Client: The target is Galectin-3-binding protein B from Acropora: MSLFIVTVRLAGINDTNVNYTGRVEVLHKGKWGKICRDGWDMNDVKVVCTQLGFKSALAEFVGIDIKDENVSIVISKVDCRGTESAWESCSRTDGHDNCVDDTGAQAMCEPSKLAIEIS

The starting minibinder is: NDKQRRSLDKASKKIDKRIKEYEKAGDEEIAEYFANLMAIRAKYQPPDKRKKNFGKARAVFEKQGNEEMLARVDKYEEEAKKQ

Predicted complex (target, then binder):
């Protein structure tokens, strides 16, 4: 019997319950945290959007003031090829690792009808 | 910053294109969700650009007869004026 474990999520925009765009948070060592934005690109977003079950990736920046109080950087230097099935398969460094832009990586995914209903 | 601004501009164009494609294919619910995203993002854009993007979102909802979403766009636009 397989257990389904959710290890990535998009932090919602405070004004709406929108689950296909937002700040990328990952479950790392039992704690939800954000990914350092340094080096974050569309290949990384493709993997996150695919892992979340969305149709495709639209952008690596949302541009909305997403509050991130009490959310720490837990992963840095994520460098996906874009074909991985999960962010855990991408090269990365644990922790802050001298993160310059610590506002956190963001993703905008293209929703599918099923993914919208699940949110 | 300039990278975020360029990404926002590209995303707005992609969203508009996808709305038109979904409307053409008859996928009204997905077109609604993209138009909603366009309206949400428009709140954070400069006045001339947000007016255009609110207008694009309204056009989708008007074609649908979607009074709830038209009211939401009005609310978003009022919130944007307070910023």
């Amino acid at each position: 019997m397989s257990l389904f474990i959710v290890t990535v999520r998009l932090a919602g925009i405070n004004d709406t319950n929108v689950n296909y765009t937002g700040r990328v948070e990952v479950l790392h060592k039992g704690k939800w945290g954000k990914i350092c934005r340094d080096g974050w690109d569309m290949n990384d977003v493709k993997v996150v959007c695919t892992q979340l079950g969305f149709k495709s990736a639209l952008a690596e920046f949302v541009g909305i003031d997403i509050k991130d109080e009490n959310v720490s950087i837990v992963i840095s230097k994520v460098d996906c090829r874009g074909t991985e099935s999960a962010w855990e398969s991408c090269s990365r460094t644990d922790g802050h690792d001298n993160c310059v832009d610590d506002t956190g990586a963001q993703a905008m995914c293209e929703p599918s009808k099923l993914a919208i209903e699940i949110s | 910053n300039d990278k975020q601004r360029r990404s926002l501009d590209k995303a707005s164009k992609k969203i508009d294109k996808r709305i038109k494609e979904y409307e053409k294919a008859g996928d009204e619910e997905i077109a609604e969700y993209f138009a909603n995203l366009m309206a949400i993002r428009a709140k954070y854009q400069p006045p001339d650009k947000r007016k255009k993007n609110f207008g694009k979102a309204r056009a989708v909802f008007e074609k649908q007869g979607n009074e709830e979403m038209l009211a939401r766009v009005d609310k978003y636009e009022e919130e944007a004026k307070k910023q």

Consultant: Every structure and binding outcome here is computed, and none is measured.

Client: Binder E29, in helix 2, has no steady target contact. True or false: compared with the start, E29K changes predicted binding very little.

Consultant: True. The lysine only grazes target I116, and binder A11 loses contact with target M108. The position seems too peripheral for a charge reversal to matter, so the start remains the current lead.

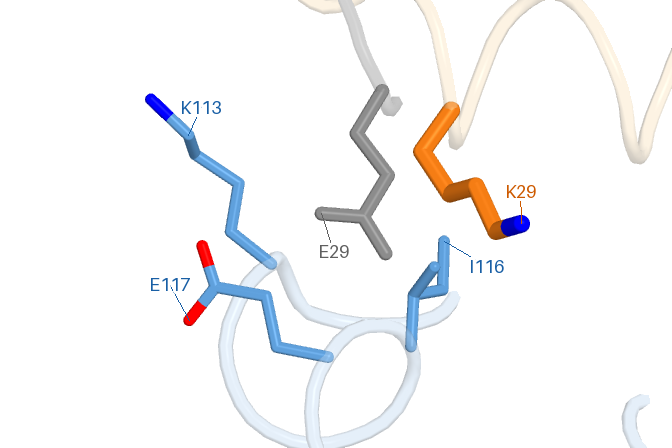
E29K, with the old side chain in gray, the new one in orange, and target K113, I116 and E117 in blue. Each close-up shows one of several predicted models, with close polar atoms joined by dashes; some don't hold up in repeat predictions, and the text doesn't count them.

Client: Binder Y44, in helix 2, rests against target I64. Would Y44F be considered an affinity-maturing edit?

Consultant: No, predicted affinity stays flat. Phenylalanine keeps that contact, which suggests the tyrosine hydroxyl adds little. The edit is not kept.

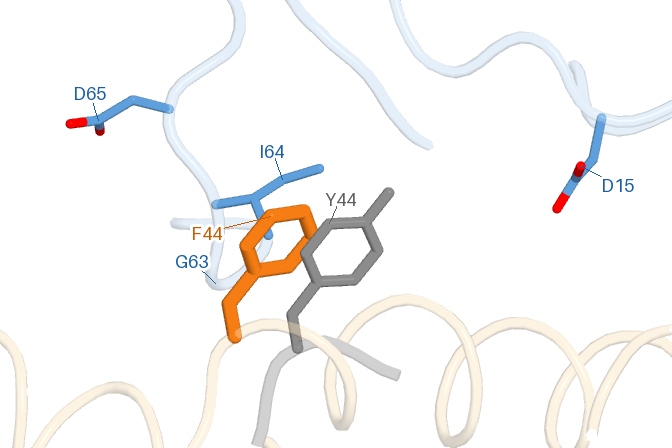
Y44F with target D15, G63, I64 and D65.

Client: Binder E79, in helix 4, makes no lasting target contact. Compare E79K with the current lead: which binds more tightly?

Consultant: Neither; they look equivalent in the predictions. The lysine brushes target D15, while binder F34 loses target L58. The opposite charges probably meet too loosely to help, and the current lead stands.

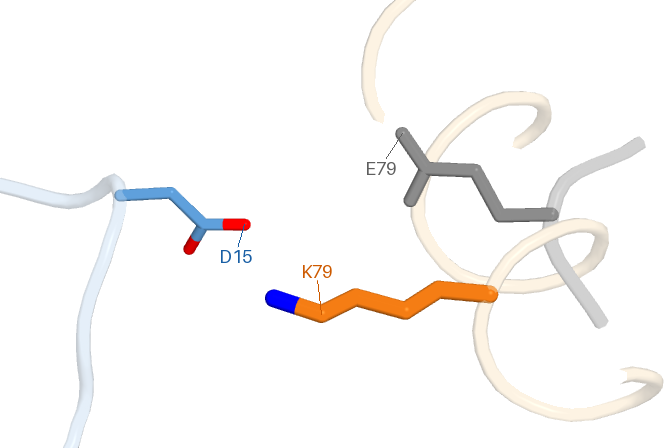
E79K with target D15.

Client: Binder F34, in helix 2, lies against target L58, E110 and P111. Would F34N bind more weakly than the current lead, or more strongly?

Consultant: More weakly, by prediction. The design cannot be placed reliably on the target, so its contacts are unknown. A small polar amide is probably a poor partner for the nonpolar leucine and proline.

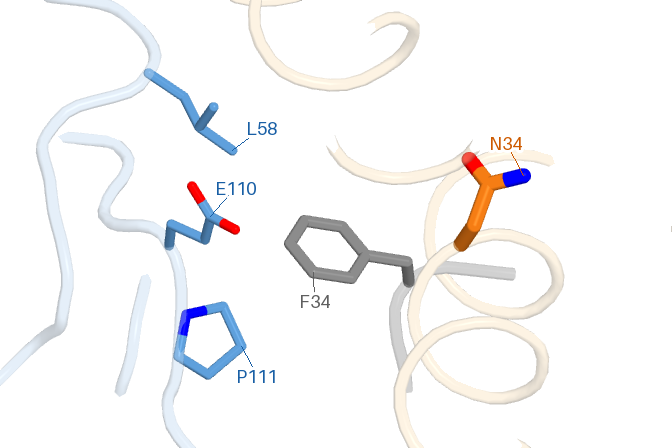
F34N laid onto the earlier design's pose, with target L58, E110 and P111.

Client: True or false: F34K, replacing that same ring with lysine, changes binding very little.

Consultant: False; predicted binding deteriorates, and no dependable arrangement emerges. Lysine has a hydrocarbon stem, but partly burying its charged tip may cost too much. F34 stays.

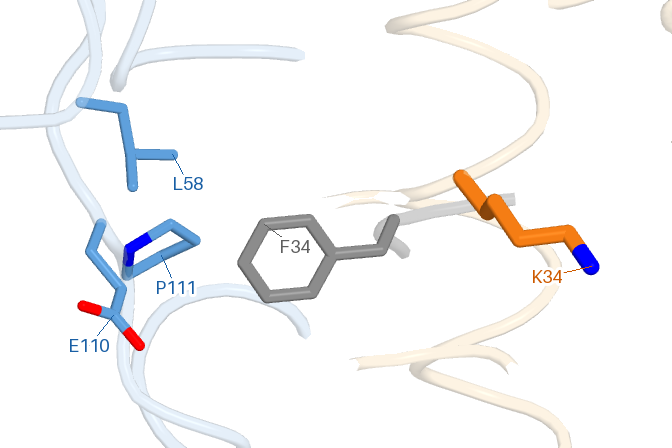
F34K with target L58, E110 and P111.

Client: Binder A11, in helix 1, touches target M108, while binder K43, in helix 2, has no steady partner. Would A11Y with K43H count as affinity-maturing?

Consultant: No, the pair erodes predicted affinity and leaves the binding geometry uncertain. Tyrosine may be too bulky for the space alanine occupies, though the two edits cannot be judged separately. Neither is kept.

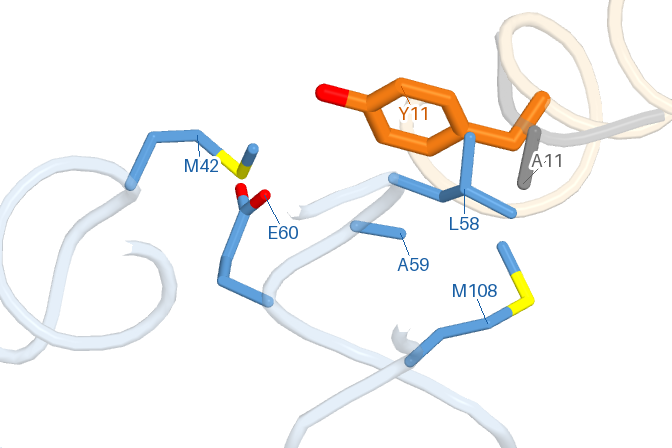
A11Y with target M42, L58, A59, E60 and M108.

Client: Binder Q4, in helix 1, leans on target F61, and binder Y44 on target I64. Which binds more tightly, the design with Q4R and Y44L or the current lead?

Consultant: Neither, as modelled. The arginine keeps target F61 and forms salt bridges with target D65 and D101, but sits near the positive target R37. The leucine meets target G63 and I64. Binder Y33 gains target P111, and binder A11 loses target M108. Gains and penalties may cancel, and the current lead is unchanged.

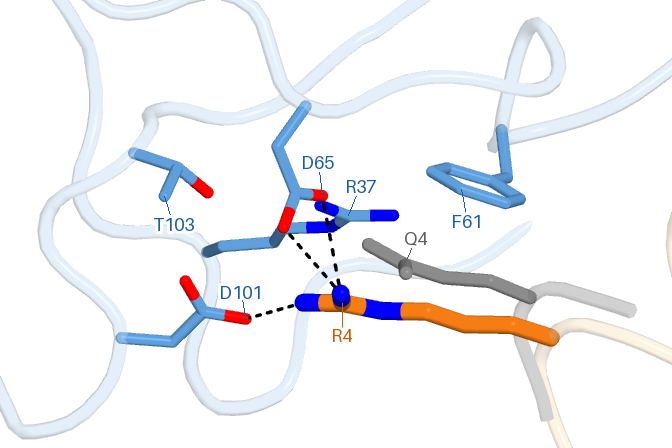
Q4R with target R37, F61, D65, D101 and T103.

Client: Binder L37, in helix 2, nestles among target Y20, T21 and M108. Would L37I bind more weakly or more strongly?

Consultant: Probably neither; the predictions are roughly equal. Isoleucine keeps those partners and adds target V18, but binder A11 loses target M108 and binder K14 loses its hydrogen bond to the target L58 backbone. The site appears to accept either shape, and L37 stays.

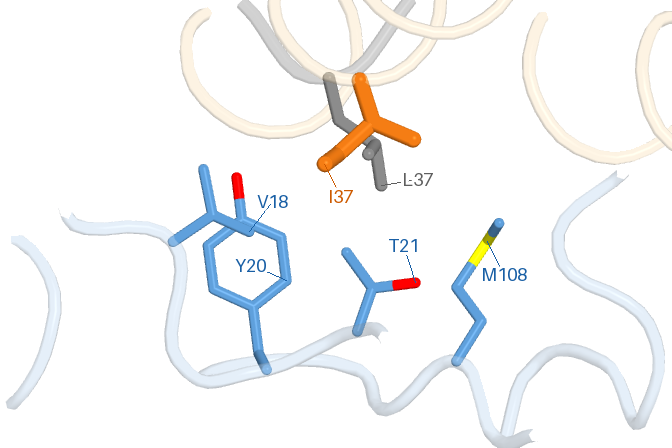
L37I with target V18, Y20, T21 and M108.

Client: Binder L8, in helix 1, only skims target F61, V62 and G63. True or false: L8V changes binding very little.

Consultant: True, as computed. Valine settles more firmly against target F61 and G63, but perhaps buries too little extra surface to matter. It is not carried forward.

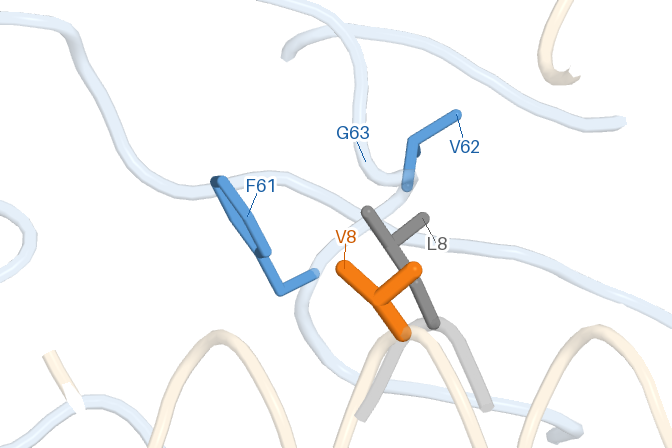
L8V with target F61, V62 and G63.

Client: Would F34E, replacing the binder ring that meets target L58, E110 and P111, mature affinity?

Consultant: No, it is predicted to erode affinity, and the design finds no trustworthy placement. Glutamate would bring a negative charge close to target E110 while giving up nonpolar contact, and either could explain the loss.

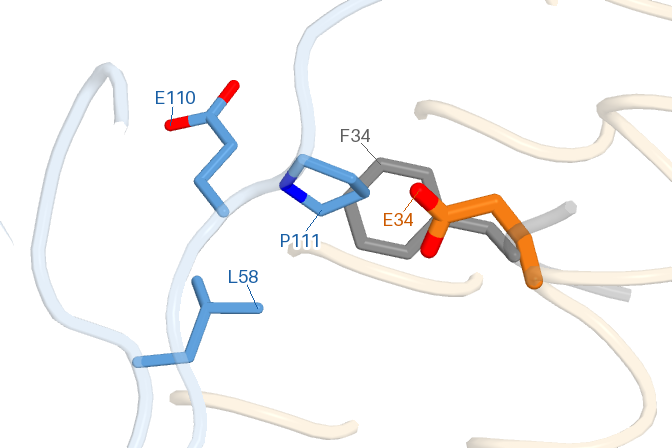
F34E with target L58, E110 and P111.

Client: Q4V with F34H alters both the binder's contact with target F61 and that same ring. Which binds more tightly, this design or the current lead?

Consultant: The current lead does, by prediction. The new contacts cannot be read with confidence. Histidine's polarity would fit the other losses at binder position 34, but Q4V may contribute too.

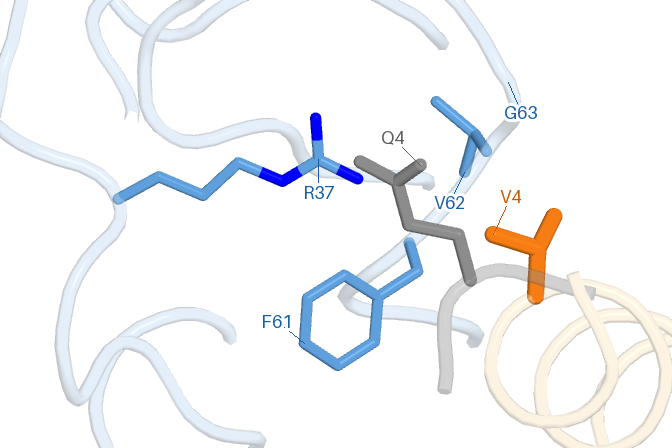
Q4V with target R37, F61, V62 and G63.

Client: Binder I15, in helix 1, presses on target M108, whereas binder K43 has no steady contact. Would I15T with K43H bind more weakly or more strongly?

Consultant: More weakly, most likely, with no settled fit in the prediction. Threonine may thin the nonpolar cover over target M108. However, both designs containing K43H lose ground, so that edit could also be responsible.

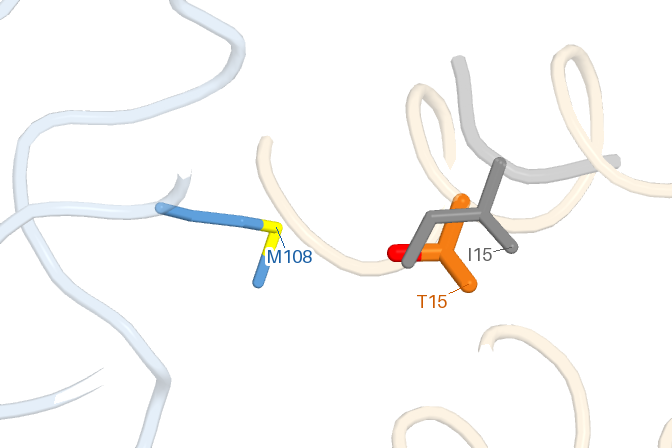
I15T with target M108.

Client: True or false: F34R, at the binder position facing target L58, E110 and P111, changes binding very little.

Consultant: False; modelled binding deteriorates, and the binder's placement is unresolved. Arginine could in principle pair with target E110, but this spot seems to disfavor charge of either sign.

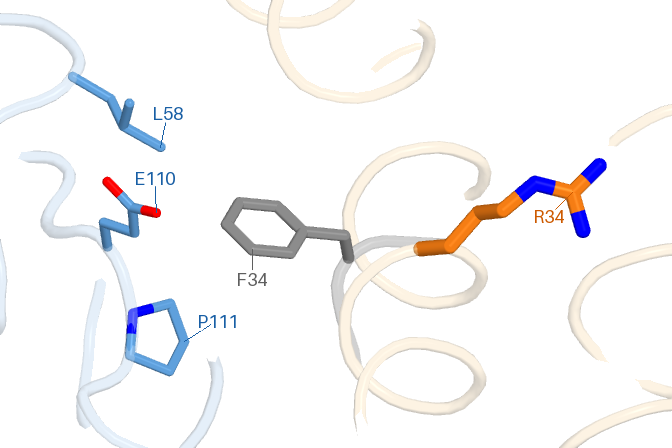
F34R with target L58, E110 and P111.

Client: Would F34V, trading that ring for a small branched side chain, be affinity-maturing?

Consultant: No, computed affinity stays flat. The binder adopts a different pose, however, with valine just reaching target M108. The tie therefore says little about how valine fits the original site, and the start is still the current lead.

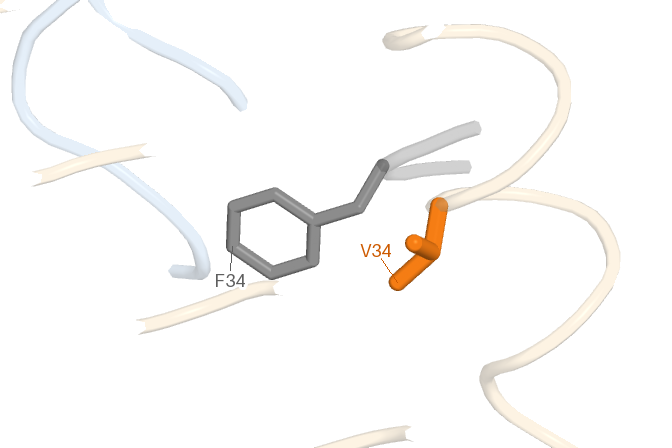
F34V, with the old binder laid onto the new pose.

Client: F34L puts leucine in place of the binder ring beside target L58, E110 and P111. Which binds more tightly, this design or the current lead?

Consultant: The F34L design, by prediction, and it becomes the current lead. Leucine retains only target P111, but binder S7 gains a hydrogen bond to target E60, and binder Y33 also reaches target P111. A side chain that is still nonpolar, smaller than phenylalanine and longer than valine may let the helices seat better.

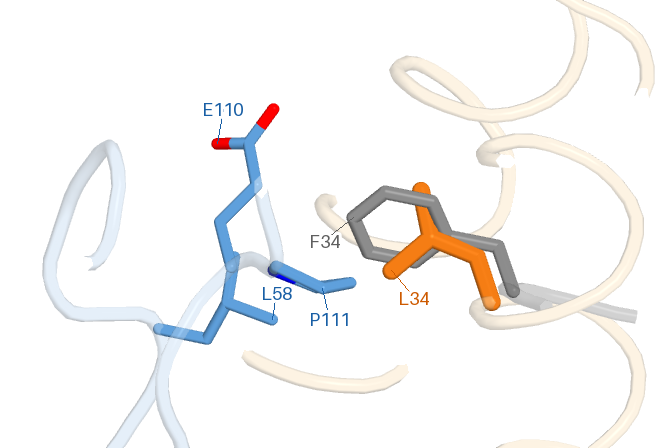
F34L with target L58, E110 and P111.

Client: In helix 1 of the current lead, Q4 contacts target F61 and K14 lies along target L58. Would Q4L with K14W bind more weakly or more strongly?

Consultant: Far more weakly, the predictions say, and no reliable complex emerges. Tryptophan may crowd a space that suits flexible lysine, though the effect of Q4L is not separated out. Both are dropped.

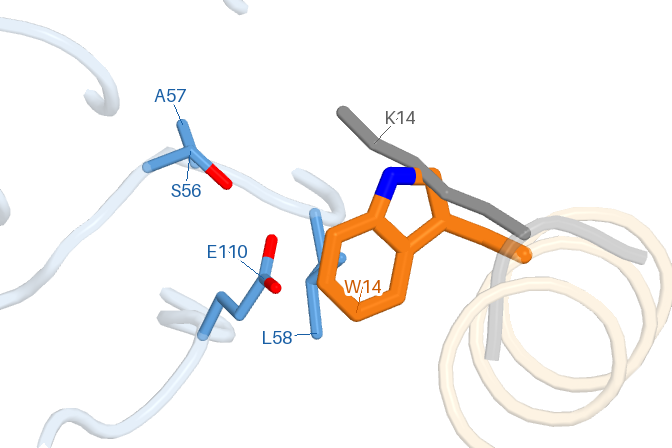
K14W laid onto the earlier design's pose, with target S56, A57, L58 and E110.

Client: Binder Y44 still rests against target I64. Would Y44N be considered affinity-maturing?

Consultant: Yes, predicted affinity rises greatly, and Y44N joins F34L in the current lead. Asparagine hydrogen-bonds to target D65 and the target G63 backbone. Binder I40 gains target D15, binder R41 gains target I64, and binder R72 forms a salt bridge with target D15. Binder E29 loses a salt bridge with target K113, and binder I40 loses target I13. This target loop seems to reward a short hydrogen-bonding side chain, where tyrosine, phenylalanine and leucine offer only packing.

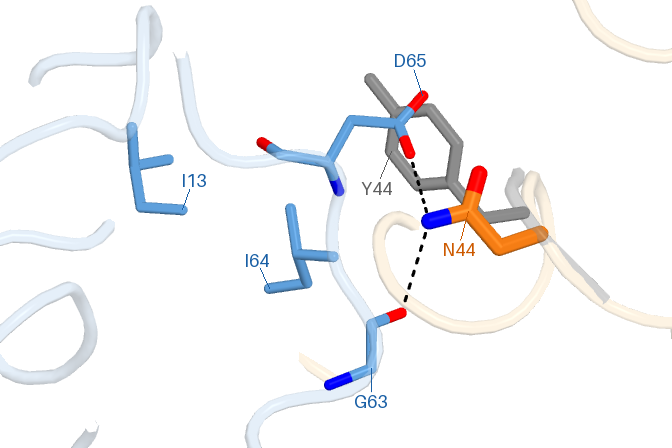
Y44N with target I13, G63, I64 and D65.

Client: In helix 2, binder Y33 touches target Y20, P111 and I116, with a backbone hydrogen bond to Y20. Binder R41 touches target I64 and M108 and hydrogen-bonds to the target V62 backbone. Compare Y33L plus R41I with the current lead: which binds more tightly?

Consultant: The edited design is expected to, and it becomes the current lead. Leucine preserves the tyrosine's contacts, while isoleucine keeps only target M108. Binder I15 gains target L58, binder I40 trades target D15 and I64 for T16, and binder I30 loses target P111. Compact nonpolar side chains may fit this surface more snugly, but neither edit can take the credit alone.

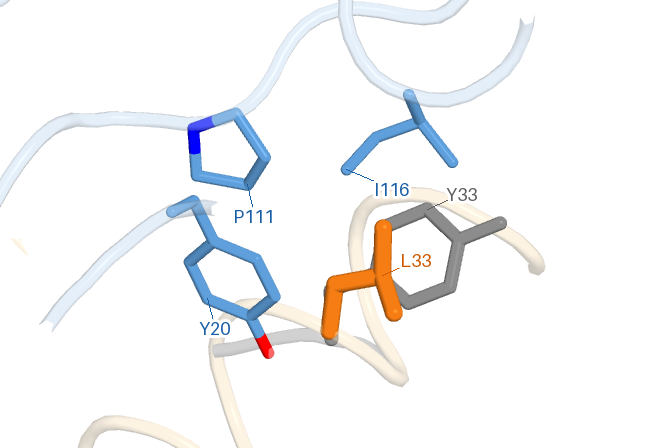
Y33L with target Y20, P111 and I116.

Client: Binder K24, in helix 1, has no steady target contact. Would K24E bind more weakly than the current lead, or more strongly?

Consultant: Probably neither; predicted binding is roughly equal. Glutamate finds no partner either, which likely explains the tie, and K24 stays.

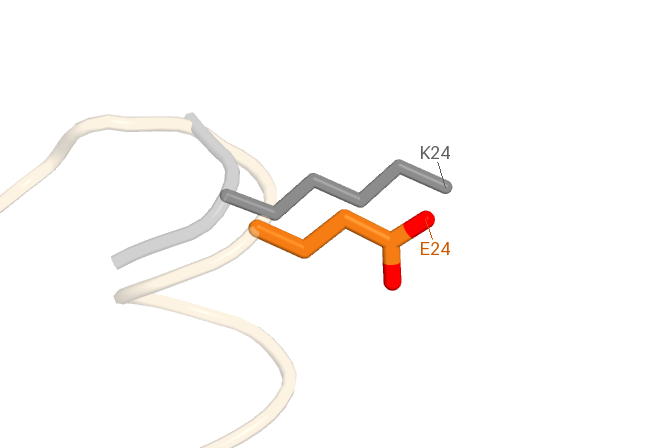
K24E, with no target residue close enough to draw.

Client: Which design is best overall?

Consultant: The one carrying Y33L, F34L, R41I and Y44N. It is predicted to bind far better than the start, with a confidently modelled interface.

Its sequence is: NDKQRRSLDKASKKIDKRIKEYEKAGDEEIAELLANLMAIIAKNQPPDKRKKNFGKARAVFEKQGNEEMLARVDKYEEEAKKQ

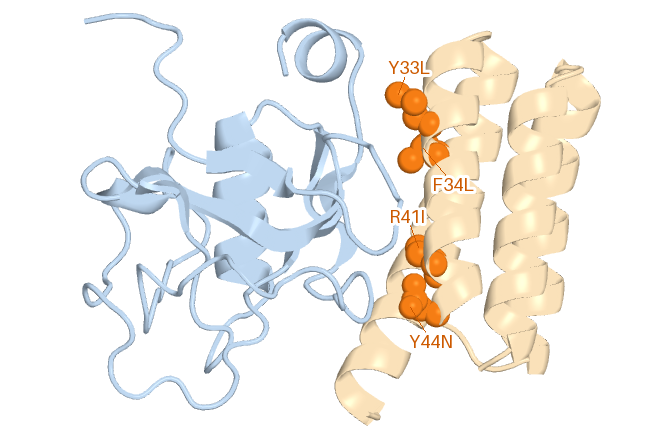
The whole final complex, with the target in pale blue, the binder in pale orange, and side chains that differ from the start as orange spheres.

Client: What does this target want from a binder?

Consultant: The predictions favor a largely aliphatic face on helix 2. Binder L33 and L34 cover target P111, with L33 also reaching target Y20 and I116. Binder L37, where isoleucine does about as well, meets target Y20, T21 and M108, and binder I41 also rests on M108. On the flanks, binder I30 meets target S112 and K113, and binder I40 meets target T16. At binder position 44, a short polar amide is favored. In the final design it touches target G63 and hydrogen-bonds to the target V62 backbone, so its exact partner in that loop can shift.

On helix 1, the favored design sets Q4 and L8 against target F61, and K14 and I15 against target L58. Binder S7 hydrogen-bonds to target E60, while binder R18 and Y22 hold target E110 through a salt bridge and a hydrogen bond, although no edit tests these polar residues.

The predictions argue most clearly against polar or charged side chains at binder position 34. Bulky aromatics at binder positions 11 and 14, threonine at 15 and histidine at 43 are also suspect, but only from paired edits. Reversing charges outside the main interface brings no predicted gain.